Student: What is the target?

Tutor: CutA, a periplasmic divalent cation tolerance protein from Verrucomicrobiota, or possibly one domain of it.

Student: The binder is a nanobody, and both chains are numbered sequentially, without an antibody numbering scheme.

Target: MKPLLILITVSSEEEGARLASALLEARAASCVNLLPAIRSFYWWQGKREEAAEVLLLVKSAQEQWEKLETVVRRQHSYECPEIVAFSPERVEGRYLAWWEGELGAFSLES

Starting binder: QVQLQESGGGSVQAGGSLRLSCVASGSISSFAIMDWYRQAPGKQRELVAGIFKEGDTSYGDFVKGRFTISRDNAKNTVYLQMDSLKPEDTAVYYCAAIEARGPHSVIIYWGHGTQVTVSS

Folding the sequences together gives this model.
């Protein structure tokens, strides 16, 4: 398993919790942290925009990327949602074992 | 400007059923999400059910399989079938439509609400 830490922004805590549940149920994530109350500044159509958002930190893997992207695309309210993945340089061994196990839990029984 | 109108609320005995409807003044196929929320007096508004543009659905944990959200795009209508109603389901039920606004924000349109009262 090649772990990925994925950043996803959503418009509200309710949307974030809903999306987190969908990702966990699909085994596209082993853990999702919600960081409420972020402020986003960006350019859109030539104008500077500001939004209040919620940040999801998603623990997943490269093997799950396609499934994760599909869930997010189908269950996100944004026109162009932020979905950015990073490969962690190190993960503590017991935490990594748990992380990997939760992503594979249903594949052994399906 | 989108207008949403709920109907189908009313009084029912515990264990009964109601079907709520939400009619939109424009096409509902363009919204990212159509939601049902509820709010009882003195409580925070809570998500009951939602249906996404591509047809996926979600439900609040308290629903426990008792409610079903559906839609008819041709009639610009979203439905909430509520079965096995309990007194704690008593609330004003609101329809909400969520429209994407650029990459990182949304506009939310709200209906006026319909009262659901469940007596024991």
């Amino acid at each position: 398993m090649k772990p990925l830490l994925i950043l996803i922004t959503v418009s509200s805590e309710e949307e974030g919790a809903r999306l987190a549940s969908a990702l966990l149920e699909a085994r596209a994530a082993s853990c999702v942290n919600l960081l409420p109350a972020i402020r986003s500044f960006y350019w859109w159509q030539g104008k500077r925009e500001e939004a209040a958002e919620v940040l999801l930190l998603v623990k997943s893997a490269q093997e799950q990327w396609e499934k994760l992207e599909t869930v997010v695309r189908r269950q996100h309210s944004y026109e162009c949602p932020e979905i950015v993945a990073f490969s962690p340089e190190r993960v503590e061994g017991r935490y990594l074992a748990w992380w990997e196990g939760e992503l594979g839990a249903f594949s052994l029984e399906s | 400007q989108v207008q949403l109108q709920e109907s189908g609320g009313g009084s029912v005995q515990a264990g009964g059923s109601l079907r709520l409807s939400c009619v939109a003044s424009g096409s509902i196929s363009s919204f990212a999400i159509m939601d049902w929320y509820r709010q009882a007096p003195g409580k925070q508004r809570e998500l009951v059910a939602g249906i996404f543009k591509e047809g996926d659905t979600s439900y609040g944990d308290f629903v426990k399989g008792r409610f079903t959200i559906s839609r008819d795009n041709a009639k610009n209508t979203v439905y909430l079938q509520m079965d096995s109603l309990k007194p704690e389901d008593t609330a004003v039920y609101y329809c909400a439509a969520i429209e994407a606004r650029g990459p990182h924000s949304v506009i939310i349109y709200w209906g006026h609400g319909t009262q659901v009262t469940v007596s024991s």

Where is the site?

Tutor: It spans the target's helical residues Glu14, Arg18 and Arg74, strand residues including Tyr42, Trp44 and Glu53, and a loop carrying Gln75 to Glu79. Every structure here, and every gain or loss, is a computational estimate rather than a measurement.

Student: Is a binder variant with alanine 32 to leucine and histidine 104 to glycine expected to keep, gain or lose binding?

Tutor: It is likely to lose a great deal, and no reliable complex emerges. Ala32 in CDR1 rests against target Ser77, where leucine may be crowded. Glycine removes the CDR3 ring that lies against target Tyr42 and Glu53.

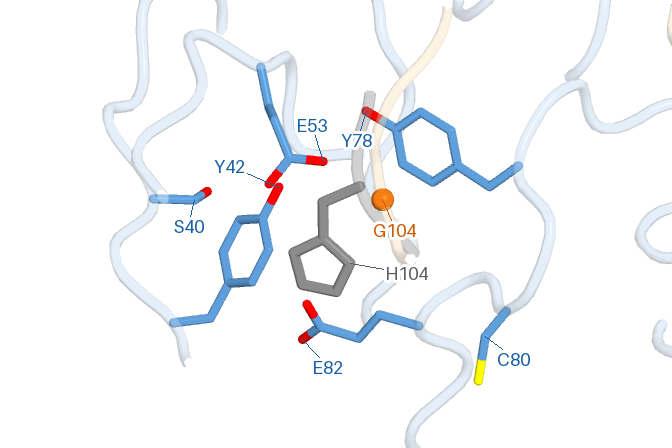
Histidine 104 to glycine, overlaid on the earlier pose near target Tyr42 and Glu53, with the old side chain gray, the new orange and target residues blue. Only one of the repeated predictions is pictured each time, with dashes for its possible hydrogen bonds; the text counts only contacts that most of the models share.

Student: What happens with glycine 102 to tryptophan and serine 105 to glutamate?

Tutor: Binding probably deteriorates sharply, leaving the pose uncertain. These CDR3 residues only graze the target, Gly102 at Trp44 and Glu79, Ser105 at Tyr42 and Tyr78. Larger side chains may disturb the loop's shape.

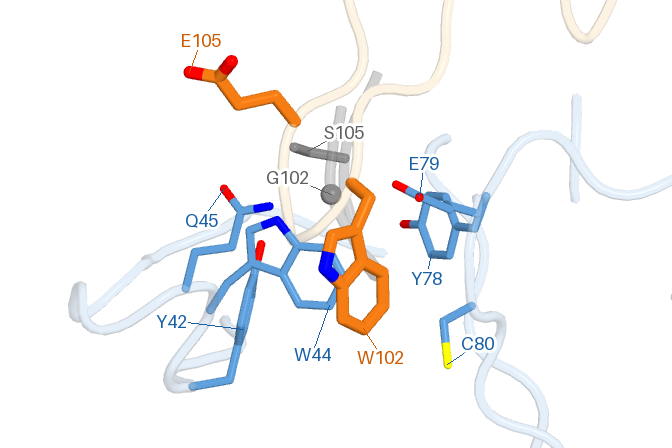
Glycine 102 to tryptophan and serine 105 to glutamate, overlaid on the earlier pose near target Trp44 and Tyr78.

Student: Would glutamate 54 to leucine with histidine 104 to arginine bind better or worse?

Tutor: Better, by prediction, so this becomes the current lead. Arg104 keeps histidine's contacts, including a backbone hydrogen bond to target Tyr78, and adds salt bridges to Glu53 and Glu82 and a hydrogen bond to Thr9. A long, positive side chain seems suited to that acidic spot. In CDR2, Leu54 gives up salt bridges to target Arg73 and Arg74, but still lies against Arg74 and gains a backbone hydrogen bond to it. Neither replacement can take sole credit.

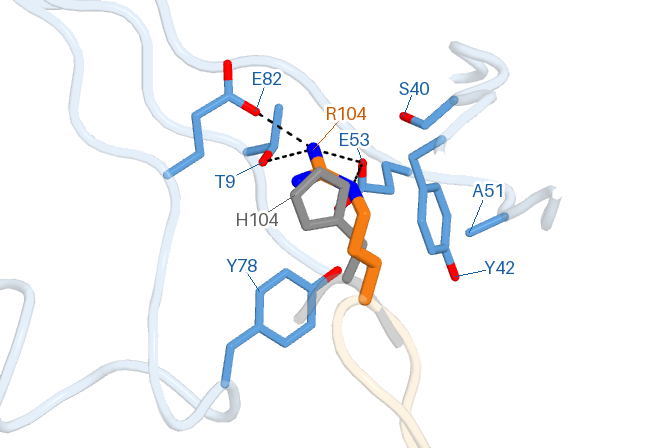
Histidine 104 to arginine, with target Thr9, Glu53 and Glu82.

Student: Should phenylalanine 52 to leucine with glycine 102 to lysine keep, gain or lose binding?

Tutor: A large loss is likely, with no dependable pose. Phe52 in CDR2 leans on target Arg18 and Gln75, and leucine offers less surface. Lysine may strain the loop where glycine brushes target Trp44.

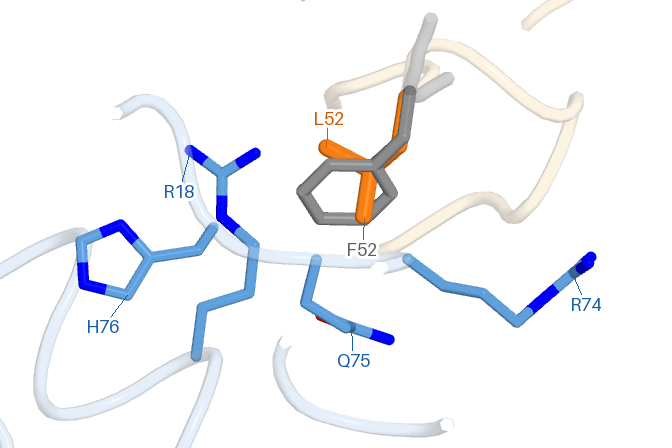
Phenylalanine 52 to leucine, near target Arg18 and Gln75.

Student: What happens when the binder carries alanine 32 to tyrosine and serine 105 to valine?

Tutor: Binding probably falls steeply, and the binder cannot be placed confidently. Tyrosine may be too bulky where alanine meets target Ser77. Valine removes a hydroxyl and adds branching beside target Tyr78.

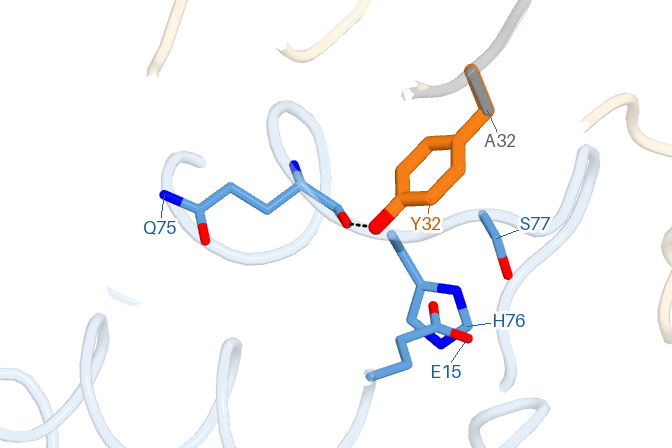
Alanine 32 to tyrosine, near target His76 and Ser77.

Student: Would aspartate 56 to tyrosine with arginine 104 to leucine beat the current lead?

Tutor: It is predicted to be far worse, without a credible complex. Both replacements remove charges that pair with the target: Asp56 in CDR2 with Arg74, and Arg104 with Glu53 and Glu82.

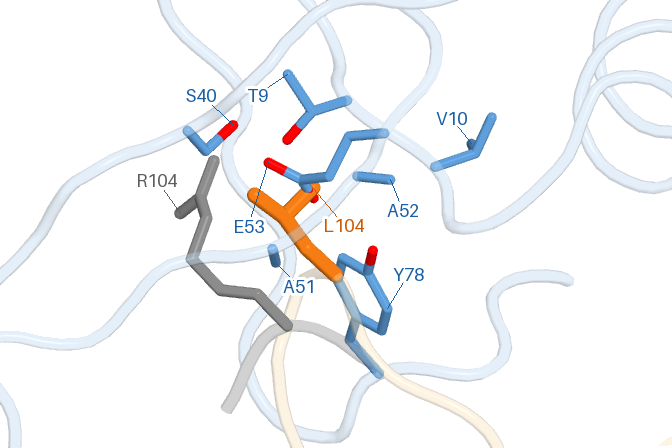
Arginine 104 to leucine, overlaid on the earlier pose near target Thr9 and Glu53.

Student: What is expected of phenylalanine 52 to valine with arginine 104 to lysine?

Tutor: It is likely to lose much binding. Lys104 keeps both salt bridges but drops the hydrogen bond to target Thr9 and the side-chain packing on Tyr78. Val52 still touches target Gln75 but no longer Arg18, and binder Leu54 loses its backbone hydrogen bond. Keeping the charge is apparently not enough in this combination.

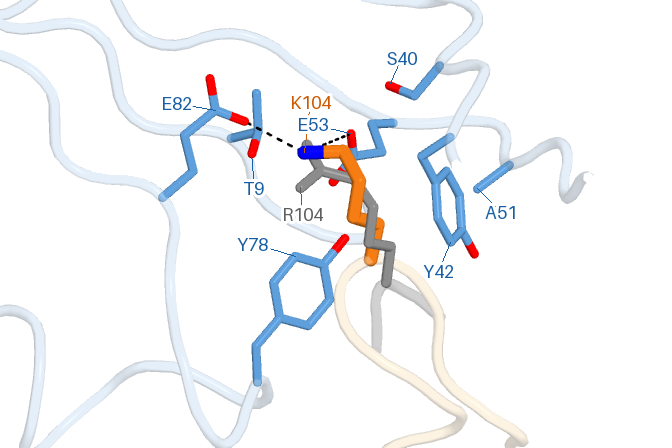
Arginine 104 to lysine, with target Ser40, Glu53 and Glu82.

Student: What happens with phenylalanine 52 to tryptophan and isoleucine 98 to lysine?

Tutor: Binding probably improves, and both replacements join the current lead. Trp52 leaves target Arg18 and spreads its larger ring across Gln75, His76 and Ser77. In CDR3, Ile98 hardly reaches target Ser77, whereas Lys98 forms a salt bridge with Glu14. Binder Ser58 also switches from packing against target Arg18 to hydrogen bonding with it. Together these seem to outweigh two like-charge approaches: binder Lys98 near target Arg18, and binder Asp35 near target Glu14.

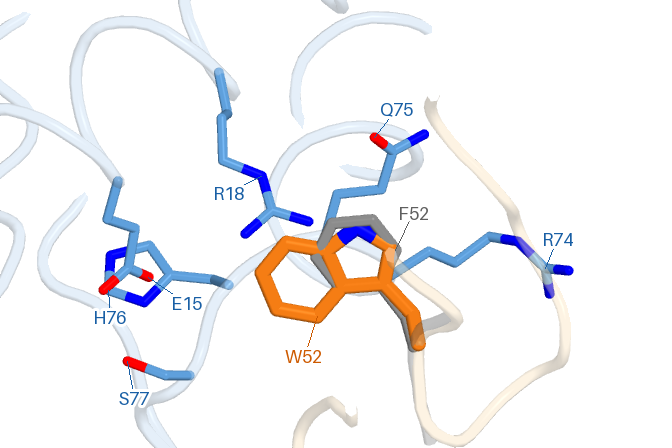
Phenylalanine 52 to tryptophan, with target Gln75, His76 and Ser77.

Student: Would aspartate 56 to glutamate with arginine 104 to asparagine be better or worse?

Tutor: Worse, in the prediction. Glu56 preserves aspartate's contacts with target Arg74 and Gln75. Asn104 hydrogen bonds to target Glu53 but loses both salt bridges and the bond to Thr9, making it the likelier cause.

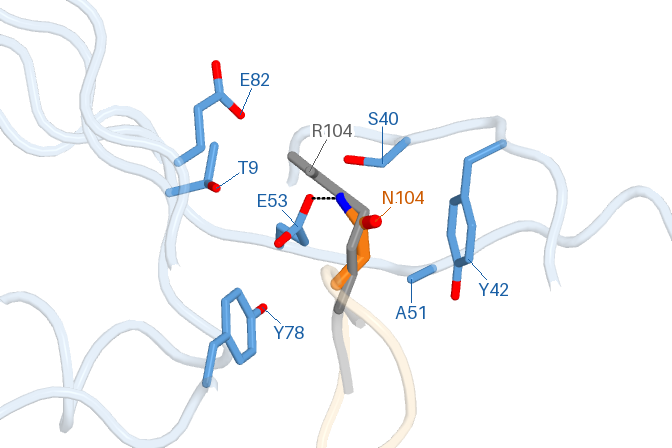
Arginine 104 to asparagine, with target Tyr42 and Glu53.

Student: Should aspartate 56 to glutamine with proline 103 to tyrosine keep, gain or lose binding?

Tutor: It is likely to lose some. In CDR3, Tyr103 retains proline's packing on target Tyr42 and Trp44 and adds hydrogen bonds involving Glu49 and Cys80. But neutral Gln56 loses the salt bridge to target Arg74, and binder Leu54 loses its hydrogen bond there, which may outweigh the additions.

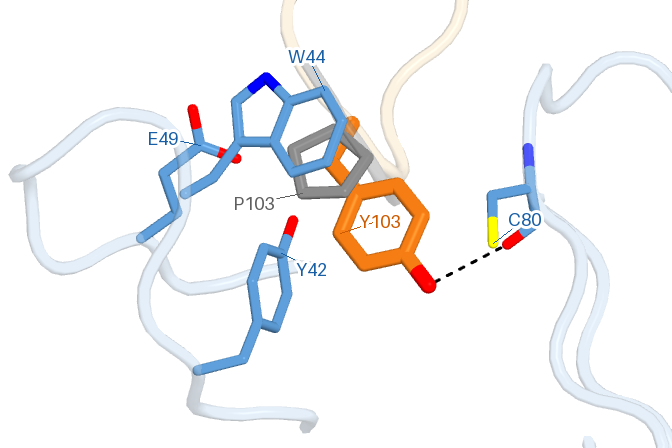
Proline 103 to tyrosine, with target Tyr42, Trp44, Glu49 and Cys80.

Student: What happens with aspartate 35 to threonine and serine 58 to arginine?

Tutor: Binding probably deteriorates greatly, with no trustworthy pose. Both original residues hold target Arg18, Asp35 in CDR1 by a salt bridge and Ser58 in CDR2 by a hydrogen bond. The variant removes that acid and introduces a potentially repelling positive charge.

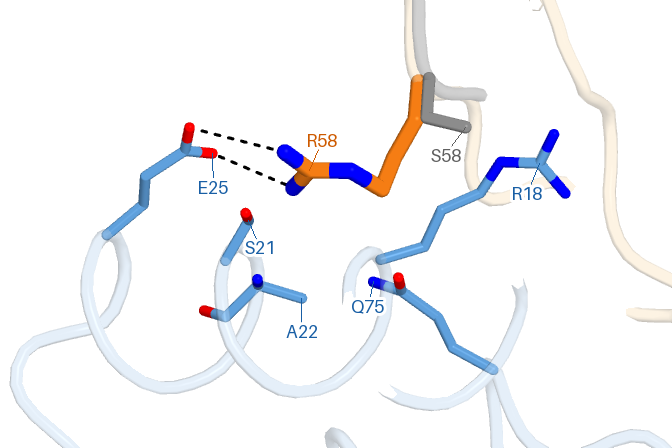
Serine 58 to arginine, near target Arg18 and Glu25.

Student: Would leucine 54 to aspartate with serine 105 to phenylalanine beat the current lead?

Tutor: It is computed to be far worse, and its placement is uncertain. Leu54 lies against target Arg74, where an acid looks reasonable and the original glutamate formed salt bridges, so charge offers no easy explanation. Phenylalanine may crowd the loop beside target Tyr78.

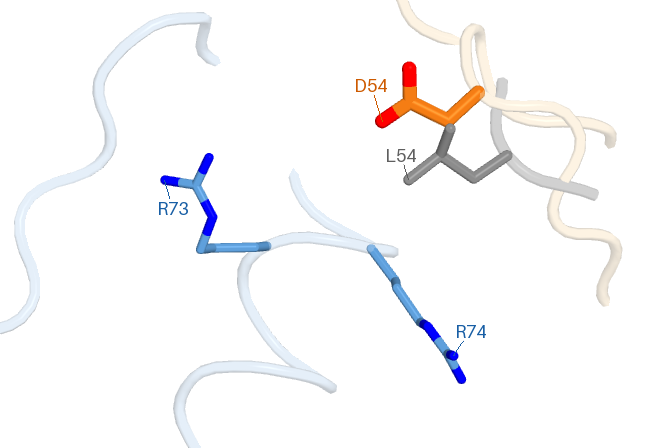
Leucine 54 to aspartate, near target Arg73 and Arg74.

Student: What is expected of tryptophan 52 to arginine with proline 103 to aspartate?

Tutor: A heavy loss is likely, with no convincing complex. Arginine trades the ring covering target Gln75 to Ser77 for a positive charge near Arg18 and Arg74. Aspartate puts a charge where proline meets the target's aromatic Tyr42 and Trp44.

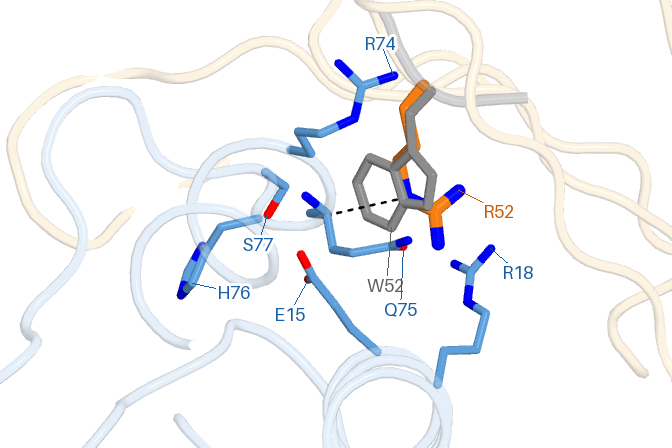
Tryptophan 52 to arginine, near target Arg18, Arg74 and Gln75.

Student: What happens with serine 58 to tyrosine and proline 103 to aspartate?

Tutor: Binding probably drops a long way. Tyr58 presses against target Arg18 without serine's hydrogen bond. Asp103 keeps target Trp44 but loses Tyr42, and binder Arg104 lets go of target Thr9, suggesting that proline may help position its neighbor.

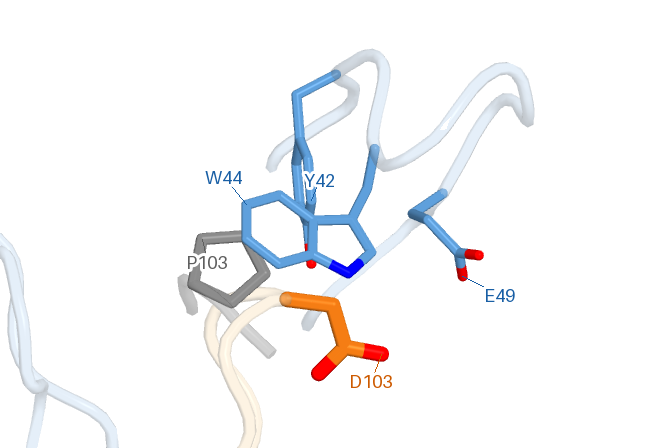
Proline 103 to aspartate, with target Tyr42 and Trp44.

Student: Would aspartate 35 to tyrosine with alanine 100 to isoleucine be better or worse?

Tutor: Much worse, by prediction, with no settled pose. Tyrosine removes the like-charge approach to target Glu14, but also the salt bridge to Arg18. Ala100 in CDR3 skims target Ser77, Tyr78 and Glu79, where isoleucine may not fit.

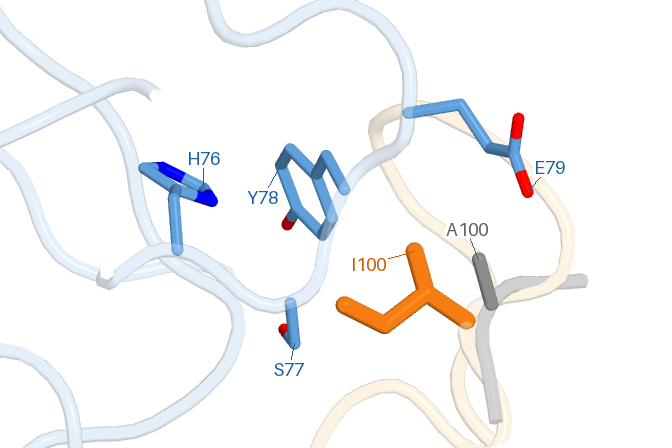
Alanine 100 to isoleucine, overlaid on the earlier pose near target Ser77, Tyr78 and Glu79.

Student: Should aspartate 56 to histidine with arginine 104 to threonine keep, gain or lose binding?

Tutor: It is likely to lose substantially, and no reliable pose appears. Histidine cannot supply the negative charge facing target Arg74, while short, neutral threonine cannot bridge target Glu53 and Glu82.

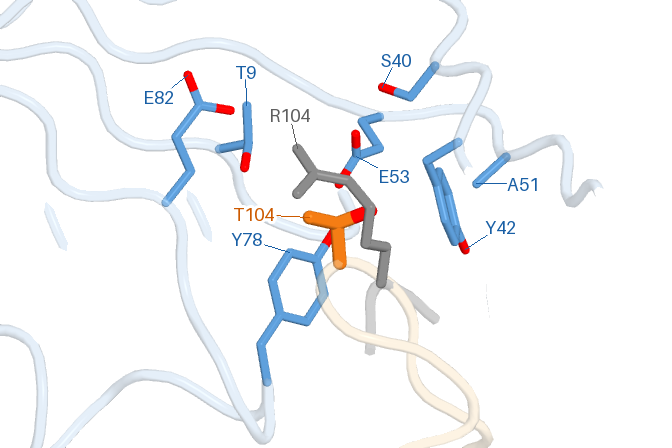
Arginine 104 to threonine, near target Thr9, Glu53 and Glu82.

Student: Which design is best overall?

Tutor: The one carrying phenylalanine 52 to tryptophan, glutamate 54 to leucine, isoleucine 98 to lysine and histidine 104 to arginine. It is predicted to bind far better than the start, with a confidently modelled interface.

Final binder: QVQLQESGGGSVQAGGSLRLSCVASGSISSFAIMDWYRQAPGKQRELVAGIWKLGDTSYGDFVKGRFTISRDNAKNTVYLQMDSLKPEDTAVYYCAAKEARGPRSVIIYWGHGTQVTVSS

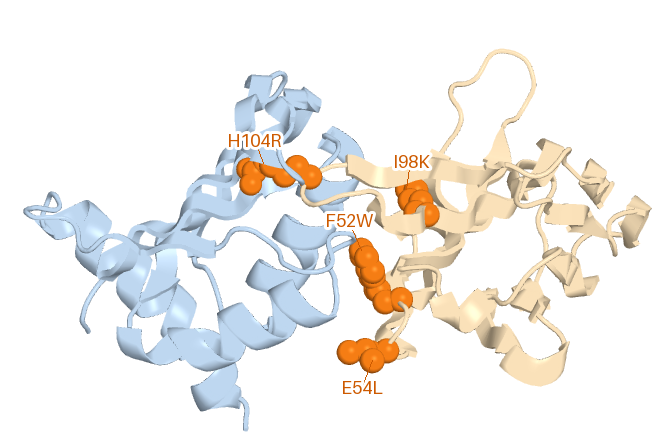
The final complex, target pale blue and binder pale orange, with side chains that differ from the start as orange spheres.

Student: So what does this target want from a binder?

Tutor: The predictions favor matching its charges: binder Arg104 for target Glu53 and Glu82, Lys98 for Glu14, Asp35 for Arg18, and an acid at 56 for Arg74. They also favor a large aromatic at binder position 52 over target Gln75 to Ser77, Leu54 against Arg74, Pro103 against Tyr42 and Trp44, and Ser58 hydrogen bonding to Arg18. From the binder's framework, Tyr37 meets target Glu14 and Leu47 meets Arg18.

They disfavor enlarging the binder's small residues at 32, 58, 100, 102 and 105, shrinking the ring at 52, placing an acid at 103, or giving up Arg104 or the acids at 35 and 56. Since every variant pairs two replacements, each single-position preference remains an inference.